# Designing a minibinder against FtsZ

The target is cell division protein FtsZ from Bacteroidaceae, possibly a single domain of it.

Target sequence: MEDYGYLVNEHEIECFSHSSSTDELVIRVKEVLDKLGEDLLNSSIDFERFVMIIEYNSQNELMMNEMNPIHEFIVKFVKDKKMCWGLSQHDDIEGVKITLVASK

Starting binder sequence: SRPVSAEQLRELLRKYGLENDPEAKEALEMIEEQDSEIARVFIYQLIFKKLGIDIEKVTVREGMKALEKEVKELEAQ

Backbone model:
Amino acid sequence: MEDYGYLVNEHEIECFSHSSSTDELVIRVKEVLDKLGEDLLNSSIDFERFVMIIEYNSQNELMMNEMNPIHEFIVKFVKDKKMCWGLSQHDDIEGVKITLVASK
Amino acid sequence: SRPVSAEQLRELLRKYGLENDPEAKEALEMIEEQDSEIARVFIYQLIFKKLGIDIEKVTVREGMKALEKEVKELEAQ
Repeated sequence: MEDYGYLVNEHEIECFSHSSSTDELVIRVKEVLDKLGEDLLNSSIDFERFVMIIEYNSQNELMMNEMNPIHEFIVKFVKDKKMCWGLSQHDDIEGVKITLVASK
Repeated sequence: SRPVSAEQLRELLRKYGLENDPEAKEALEMIEEQDSEIARVFIYQLIFKKLGIDIEKVTVREGMKALEKEVKELEAQ
């Protein structure tokens, strides 16, 4: 009986990832979040834990006003559930890339 | 390397008259319940708007550093 419940939770992990194709501030974030929202709505799994990784090019850093759509996304889809997130700077991406790892 | 705590943010919000702002309260709850760094940045945004700072011209990295400095200065008084 030892790790049965733990192993079940590990088997229901999904990774959703999208990249923007525009450099326009705020829109580059909303575009990706819309696709992530579609991924969550299309999933039959009621996820309980989330990790959001936001990657940006060092020449196009994430701006403070770009946090608004991210906050709205979290309120809408994550609400009272567990969430961690991080920012990562890269020289080899265009626009922004957001990865959402969701698990039960 | 230590993030600004929810209590430190509450004191800063009180300084700027935002302690009862519904969005600030929601963000503080997210920090306390979920340790949400995004909610910290959102609180910084609310404070910057109150100060008249153009958040369209501040990176997240710059904003976090500026607020961290202000919290330390507030506590040193």

All structures and binding outcomes here are computer predictions, not measurements.

## Step 1: E33F and V41L

Problem: What happens when the starting binder takes E33F in helix 2 and V41L in helix 3?

Solution: Predicted binding is about the same, so the starting design remains the incumbent, the best so far. Binder Phe33 replaces a like-charge pairing with target Asp80 by packing against it. Binder Leu41 keeps valine's contacts with target Met67 and Trp85 but loses Met64. The effects may cancel, or both may be small.

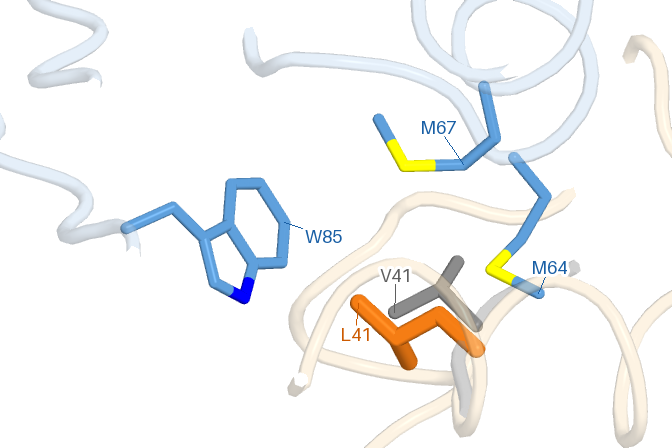
V41L, with the old side chain gray, the new one orange, and target Met64, Met67 and Trp85 blue. The close-ups each come from a single predicted structure, whose polar contacts are dashed; the description keeps to bonds found in a majority of the models.

## Step 2: I55T

Problem: How does a binder loop respond to the smaller, more polar side chain of I55T?

Solution: The change is predicted to strengthen binding, and it joins the incumbent. Ile55 packs against target Asn65 and shares a backbone hydrogen bond with it; Thr55 does both with target Met64 as well. Since the added bond links backbones, threonine probably helps by letting the loop settle differently.

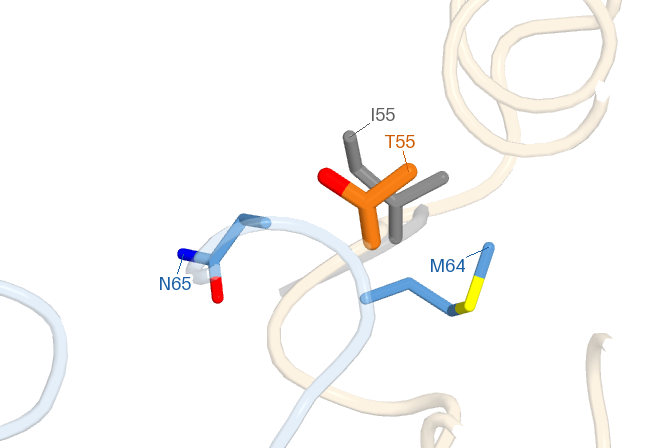
I55T beside target Met64 and Asn65.

## Step 3: Q45R

Problem: What does a long, positive side chain do in helix 3, through Q45R?

Solution: The variant is level by the score, and the incumbent stays. Arg45 keeps glutamine's contact with target Met64 and adds packing and a hydrogen bond to target Asn68. Elsewhere, the binder gains contacts with target His71 but loses some with Ile74, Val75 and Met83, which may offset the gains.

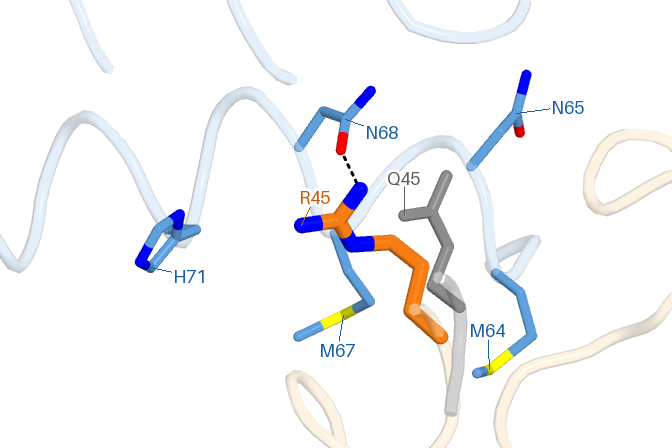
Q45R among target Met64, Asn65, Met67, Asn68 and His71.

## Step 4: V58A

Problem: What follows when V58A trims a loop side chain?

Solution: Predicted binding is far weaker, so Val58 is retained. Alanine preserves the backbone hydrogen bond to target Met64 but no longer packs against it, and binder Thr55 loses its own bond to that residue. Valine's branches apparently both cover the methionine and steady the loop.

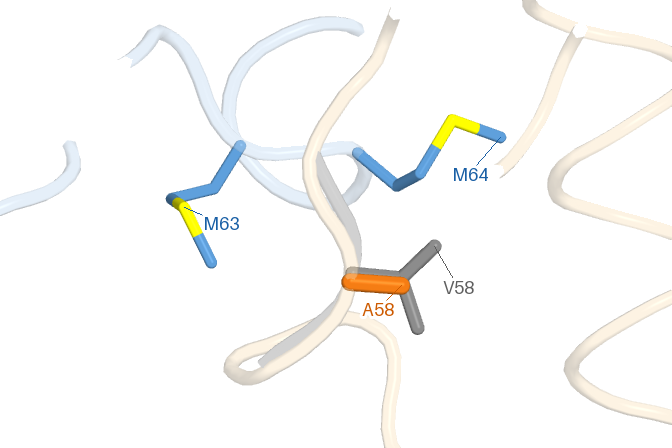
V58A next to target Met63 and Met64.

## Step 5: T59L

Problem: One position along, how does T59L fare?

Solution: This is expected to be a much weaker binder, and it is dropped. Thr59 rests against target Glu61 and Met63, whereas the leucine variant cannot be placed reliably on the target. The loop may need a compact or polar residue here, but there are no trustworthy new contacts to show why.

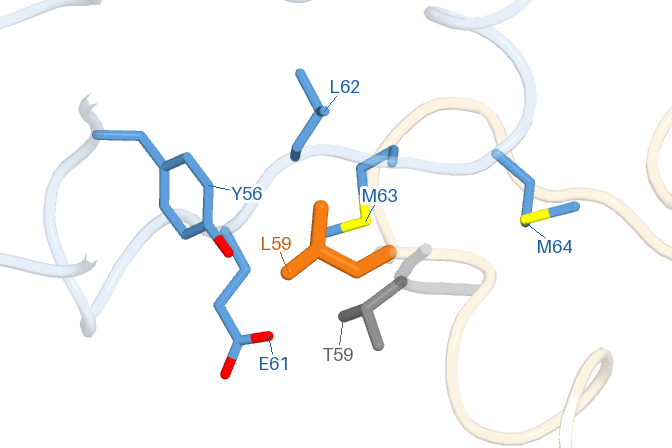
T59L laid onto the earlier design's pose, near target Glu61, Leu62 and Met63.

## Step 6: F42Q

Problem: What if F42Q exchanges an aromatic ring in helix 3 for an amide?

Solution: The modelled interface deteriorates, and Phe42 stays. The ring spans target Met67, Asn68 and His71, while glutamine reaches only His71. A flexible, polar side chain seems a poor substitute for a broad nonpolar face against this target helix.

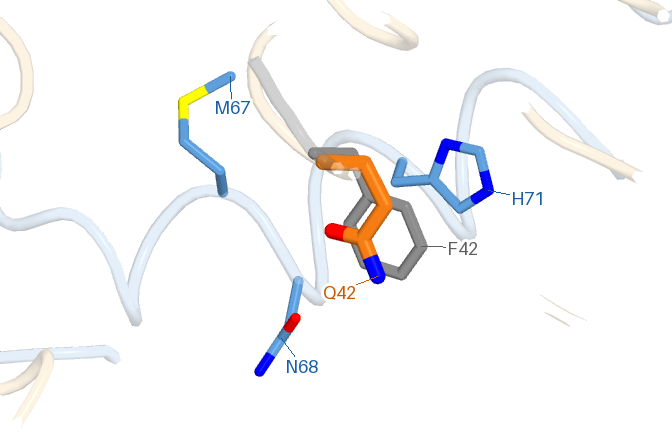
F42Q facing target Met67, Asn68 and His71.

## Step 7: E37L and F42A

Problem: How do E37L and F42A act together in helix 3?

Solution: They are predicted to weaken binding, and neither is kept. Binder Glu37 packs against and hydrogen-bonds to target Trp85; leucine touches target Leu87 instead. Binder Ala42 holds none of the ring's contacts. That loss echoes step 6, though either change could be responsible.

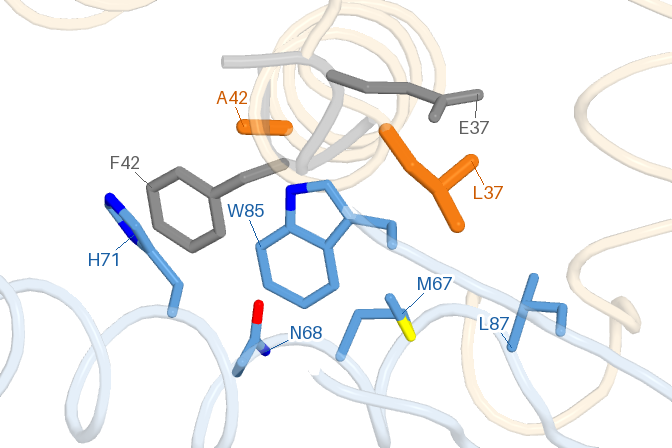
E37L and F42A with target Met67, Asn68, His71, Trp85 and Leu87.

## Step 8: E33R

Problem: What does reversing a charge in helix 2 with E33R do?

Solution: Predicted binding hardly moves, and the incumbent stands. Binder Glu33 sits near the similarly negative target Asp80, while arginine packs against it and forms a salt bridge. Such pairs often gain little when water competes for them, which may be the case here.

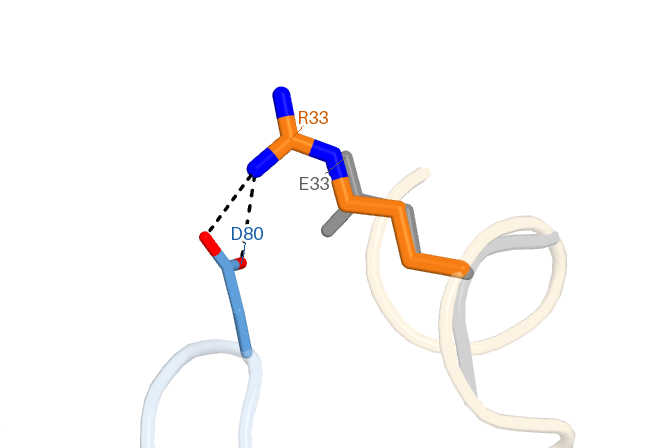
E33R beside target Asp80.

## Step 9: M30W and V60L

Problem: What comes of enlarging nonpolar residues in helices 2 and 4 with M30W and V60L?

Solution: The variant is inferior by the score and is set aside. Binder residue 30 moves its contact from target Ile74 to Val75. Binder Leu60 keeps the backbone bond to target Leu62 but trades packing with target Met63 and Met64 for Trp85. Extra bulk seems to redirect contacts, although the cost cannot be assigned to either change.

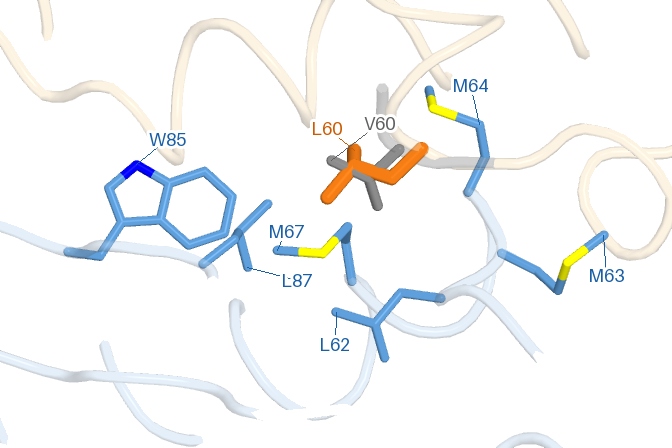
V60L among target Leu62, Met63, Met64, Met67, Trp85 and Leu87.

## Step 10: F48W and K57M

Problem: How does the binder take F48W in helix 3 with K57M in the following loop?

Solution: The modelled interface deteriorates sharply, and both changes are discarded. Binder Phe48 lies against target Met64, but tryptophan finds no lasting contact. Binder residue 57 only grazes target Met63, as lysine or methionine. A poor fit of the larger ring is plausible, but is not tested alone.

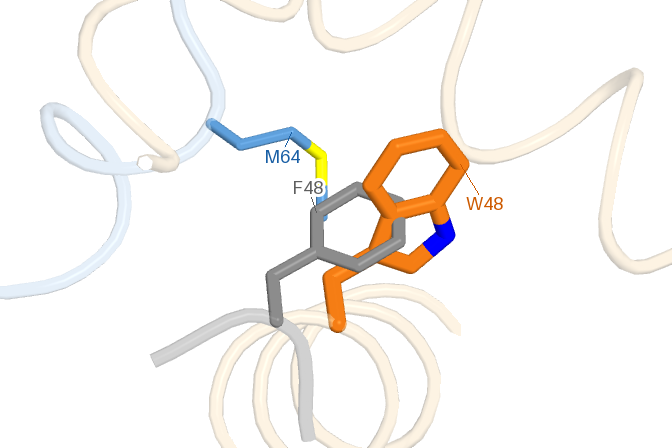
F48W near target Met64.

## Step 11: E23K and F48M

Problem: What about F48M, paired with E23K in helix 2?

Solution: This is expected to be a stronger binder, and it becomes the incumbent. Binder Met48 preserves the packing against target Met64, which binder Tyr44 now joins, and binder Glu26 gains a hydrogen bond to target His71. Binder residue 23 has no stable contact before or after. Methionine's flexibility may let its neighbors fit better, but the charge reversal could also contribute.

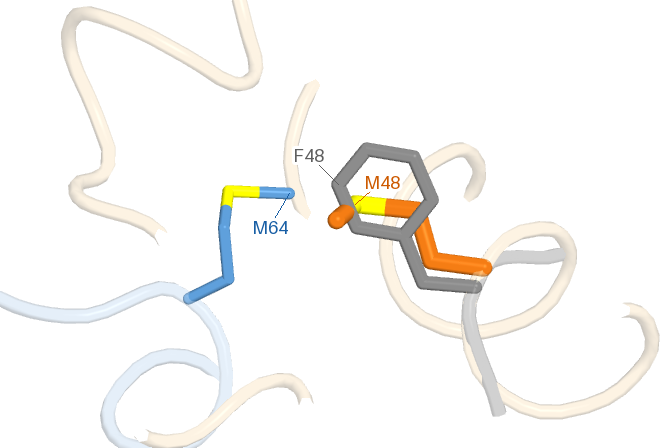
F48M near target Met64.

## Step 12: E37Q and F42R

Problem: What happens when E37Q and F42R make helix 3 more positive?

Solution: Predicted binding is weaker, leaving the incumbent in place. Binder Gln37 touches target Trp85 as glutamate does. Binder Arg42 loses the ring's contact with target Met67 and merely brushes Asn68 and His71. The result again suggests a preference for phenylalanine, without excluding a cost from E37Q.

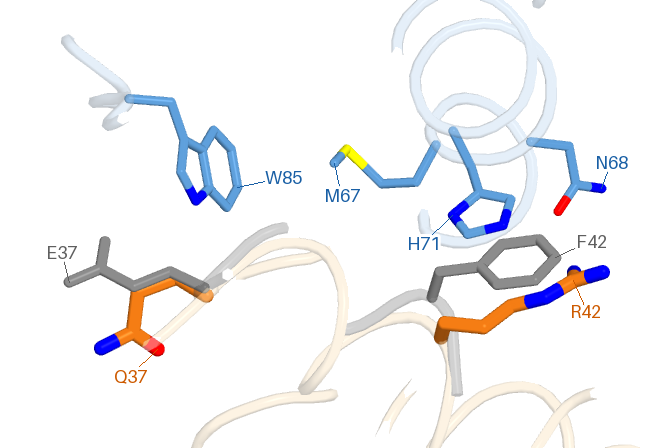
F42R and E37Q with target Met67, Asn68, His71 and Trp85.

## Step 13: Y44K and E56L

Problem: How do Y44K in helix 3 and E56L in the loop play out?

Solution: The pair is far inferior by the score and is not carried forward. Binder residue 44 still contacts target Met64, and Leu56 packs against target Asn65, which glutamate only skims. However, the binder shifts on the target, and its Glu26 loses the hydrogen bond to target His71. The local contacts alone do not explain so large a drop.

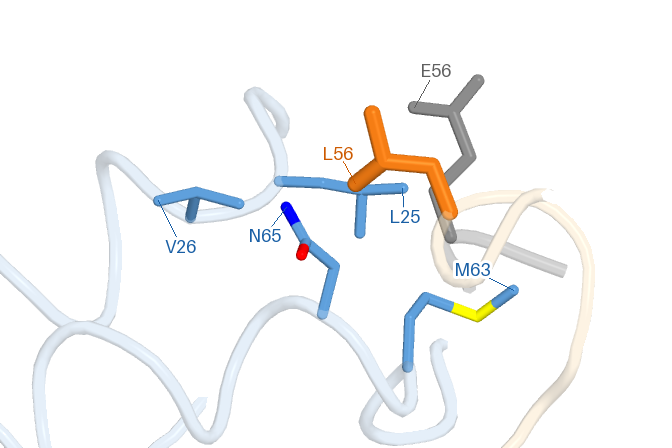
E56L with target Leu25, Val26, Met63 and Asn65.

## Step 14: S36K and Q45R

Problem: What if Q45R returns alongside S36K, in the loop before helix 3?

Solution: The modelled interface improves, and both changes enter the incumbent. Binder Ser36 has no regular partner, but lysine lies along target Ile74 and Met83 and hydrogen-bonds to the backbone of target Lys79 and Lys81. Its hydrocarbon stem suits nonpolar neighbors, and its amino tip suits carbonyls. Binder Arg45 again bonds to target Asn68. Its neutral result in step 3 hints that Lys36 matters, although the surrounding sequence now differs.

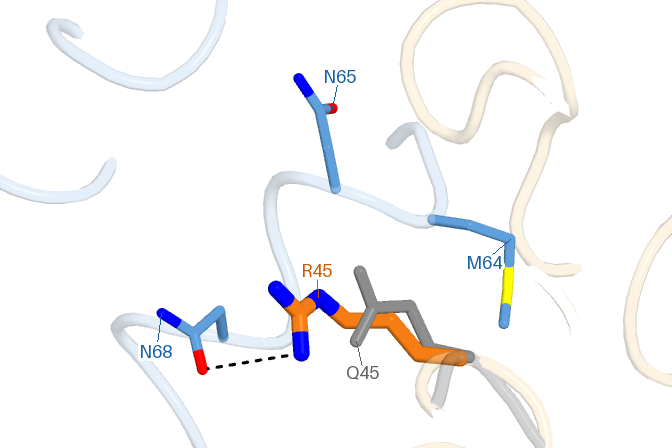
Q45R beside target Met64, Asn65 and Asn68.

## Step 15: E33H and Y44M

Problem: Where do E33H in helix 2 and Y44M in helix 3 leave the design?

Solution: Predicted binding is essentially unchanged, so neither is adopted. Binder residue 33 makes no persistent contact in either form, and Met44 takes over tyrosine's packing against target Met64. Nonpolar contact there apparently does not require a ring.

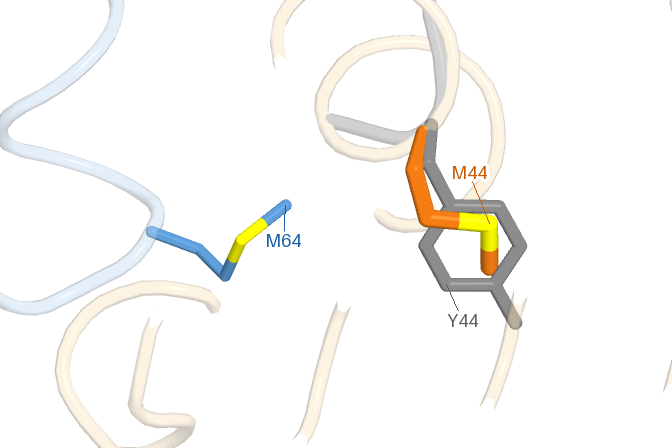
Y44M against target Met64.

## Step 16: M30D and T59F

Problem: What results from an acid in helix 2 and a ring in the loop, M30D and T59F?

Solution: They are predicted to weaken binding greatly, and the incumbent holds. Binder Met30 touches target His71, and Thr59 touches target Glu61 and Met63, but the variant yields no dependable bound arrangement. The resemblance to step 5 suggests trouble with nonpolar bulk at binder position 59, though the new charge may also hurt.

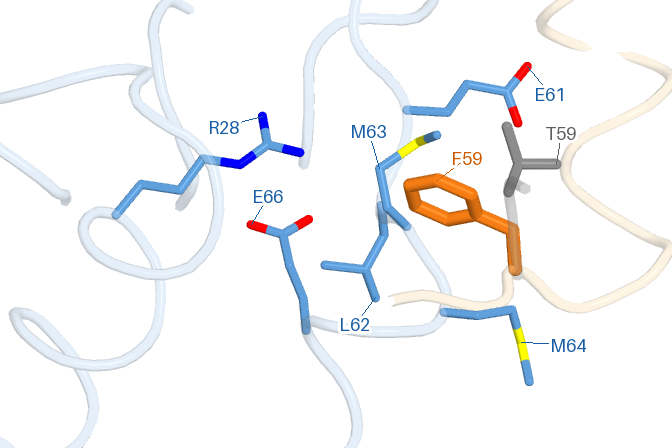
T59F laid onto the earlier design's pose, near target Glu61, Leu62 and Met63.

## Step 17: E33H and Q34I

Problem: How does helix 2 respond to the adjacent changes E33H and Q34I?

Solution: The variant is expected to be a weaker binder and is rejected. Unlike Glu33, binder His33 engages the target, hydrogen-bonding to the backbone of Lys79, Lys81 and Met83. Binder residue 34 switches from target Asp80 to Met83. Meanwhile, binder Lys36 loses its contacts with target Ile74, Lys79 and Lys81, so the new interactions may displace more favorable ones.

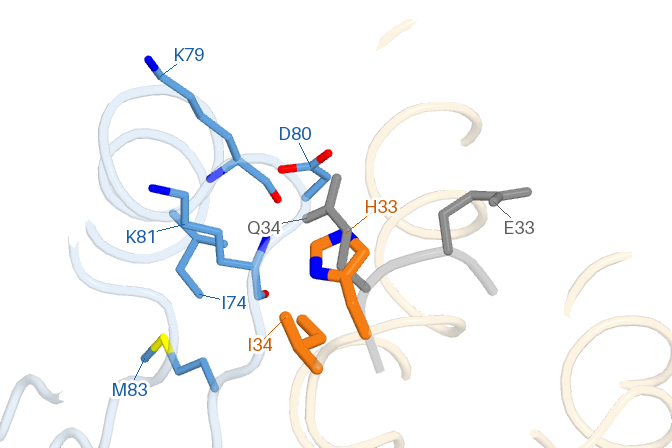
E33H and Q34I, with the old binder laid onto the new pose, near target Ile74, Lys79, Asp80, Lys81 and Met83.

## What the target wants

The best design is the incumbent from step 14, carrying E23K, S36K, Q45R, F48M and I55T. Its predicted binding is far stronger than the starting design's, and its interface is modelled with confidence.

Final sequence: SRPVSAEQLRELLRKYGLENDPKAKEALEMIEEQDKEIARVFIYRLIMKKLGIDTEKVTVREGMKALEKEVKELEAQ

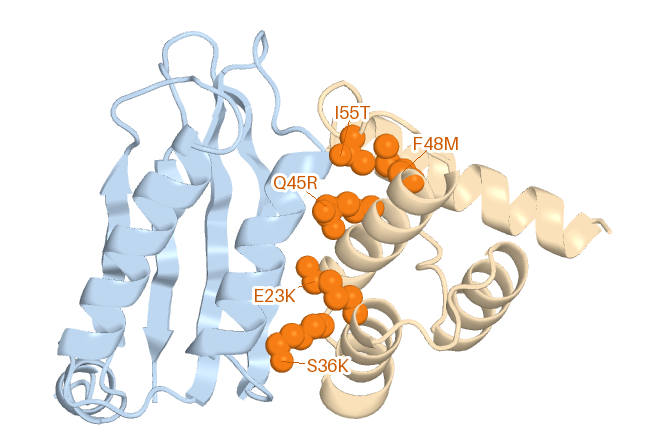
The final complex, with the target pale blue, the binder pale orange, and side chains that differ from the start as orange spheres.

The predictions favor close packing around target Met64, supplied by binder Val41, Tyr44, Met48, Val58 and Val60, with methionine apparently tolerated at 44. Binder Thr55, Val58 and Val60 also hydrogen-bond to the target backbone from Leu62 to Asn65. This stretch of the binder does best with threonine at 55 and 59 and valine at 58.

Along the target helix from Met67 to Ile74, the favored binder residue is the aromatic Phe42, supported by the nonpolar Ile38. Long, positive binder side chains supply polar contacts: Lys36 reaches the target backbone at Lys79 and Lys81, and Arg45 reaches target Asn68. In the final model, binder Lys23 and Arg61 also form salt bridges with target Glu72 and Glu61, respectively.

For the binder, the predictions argue against shrinking Val58, placing large nonpolar residues at 59, or making 42 small or polar. Paired changes add caution about tryptophan at 30 or 48, leucine at 60, Y44K with E56L, and displacing Lys36. Pairing binder position 33 with target Asp80 brings no clear predicted gain.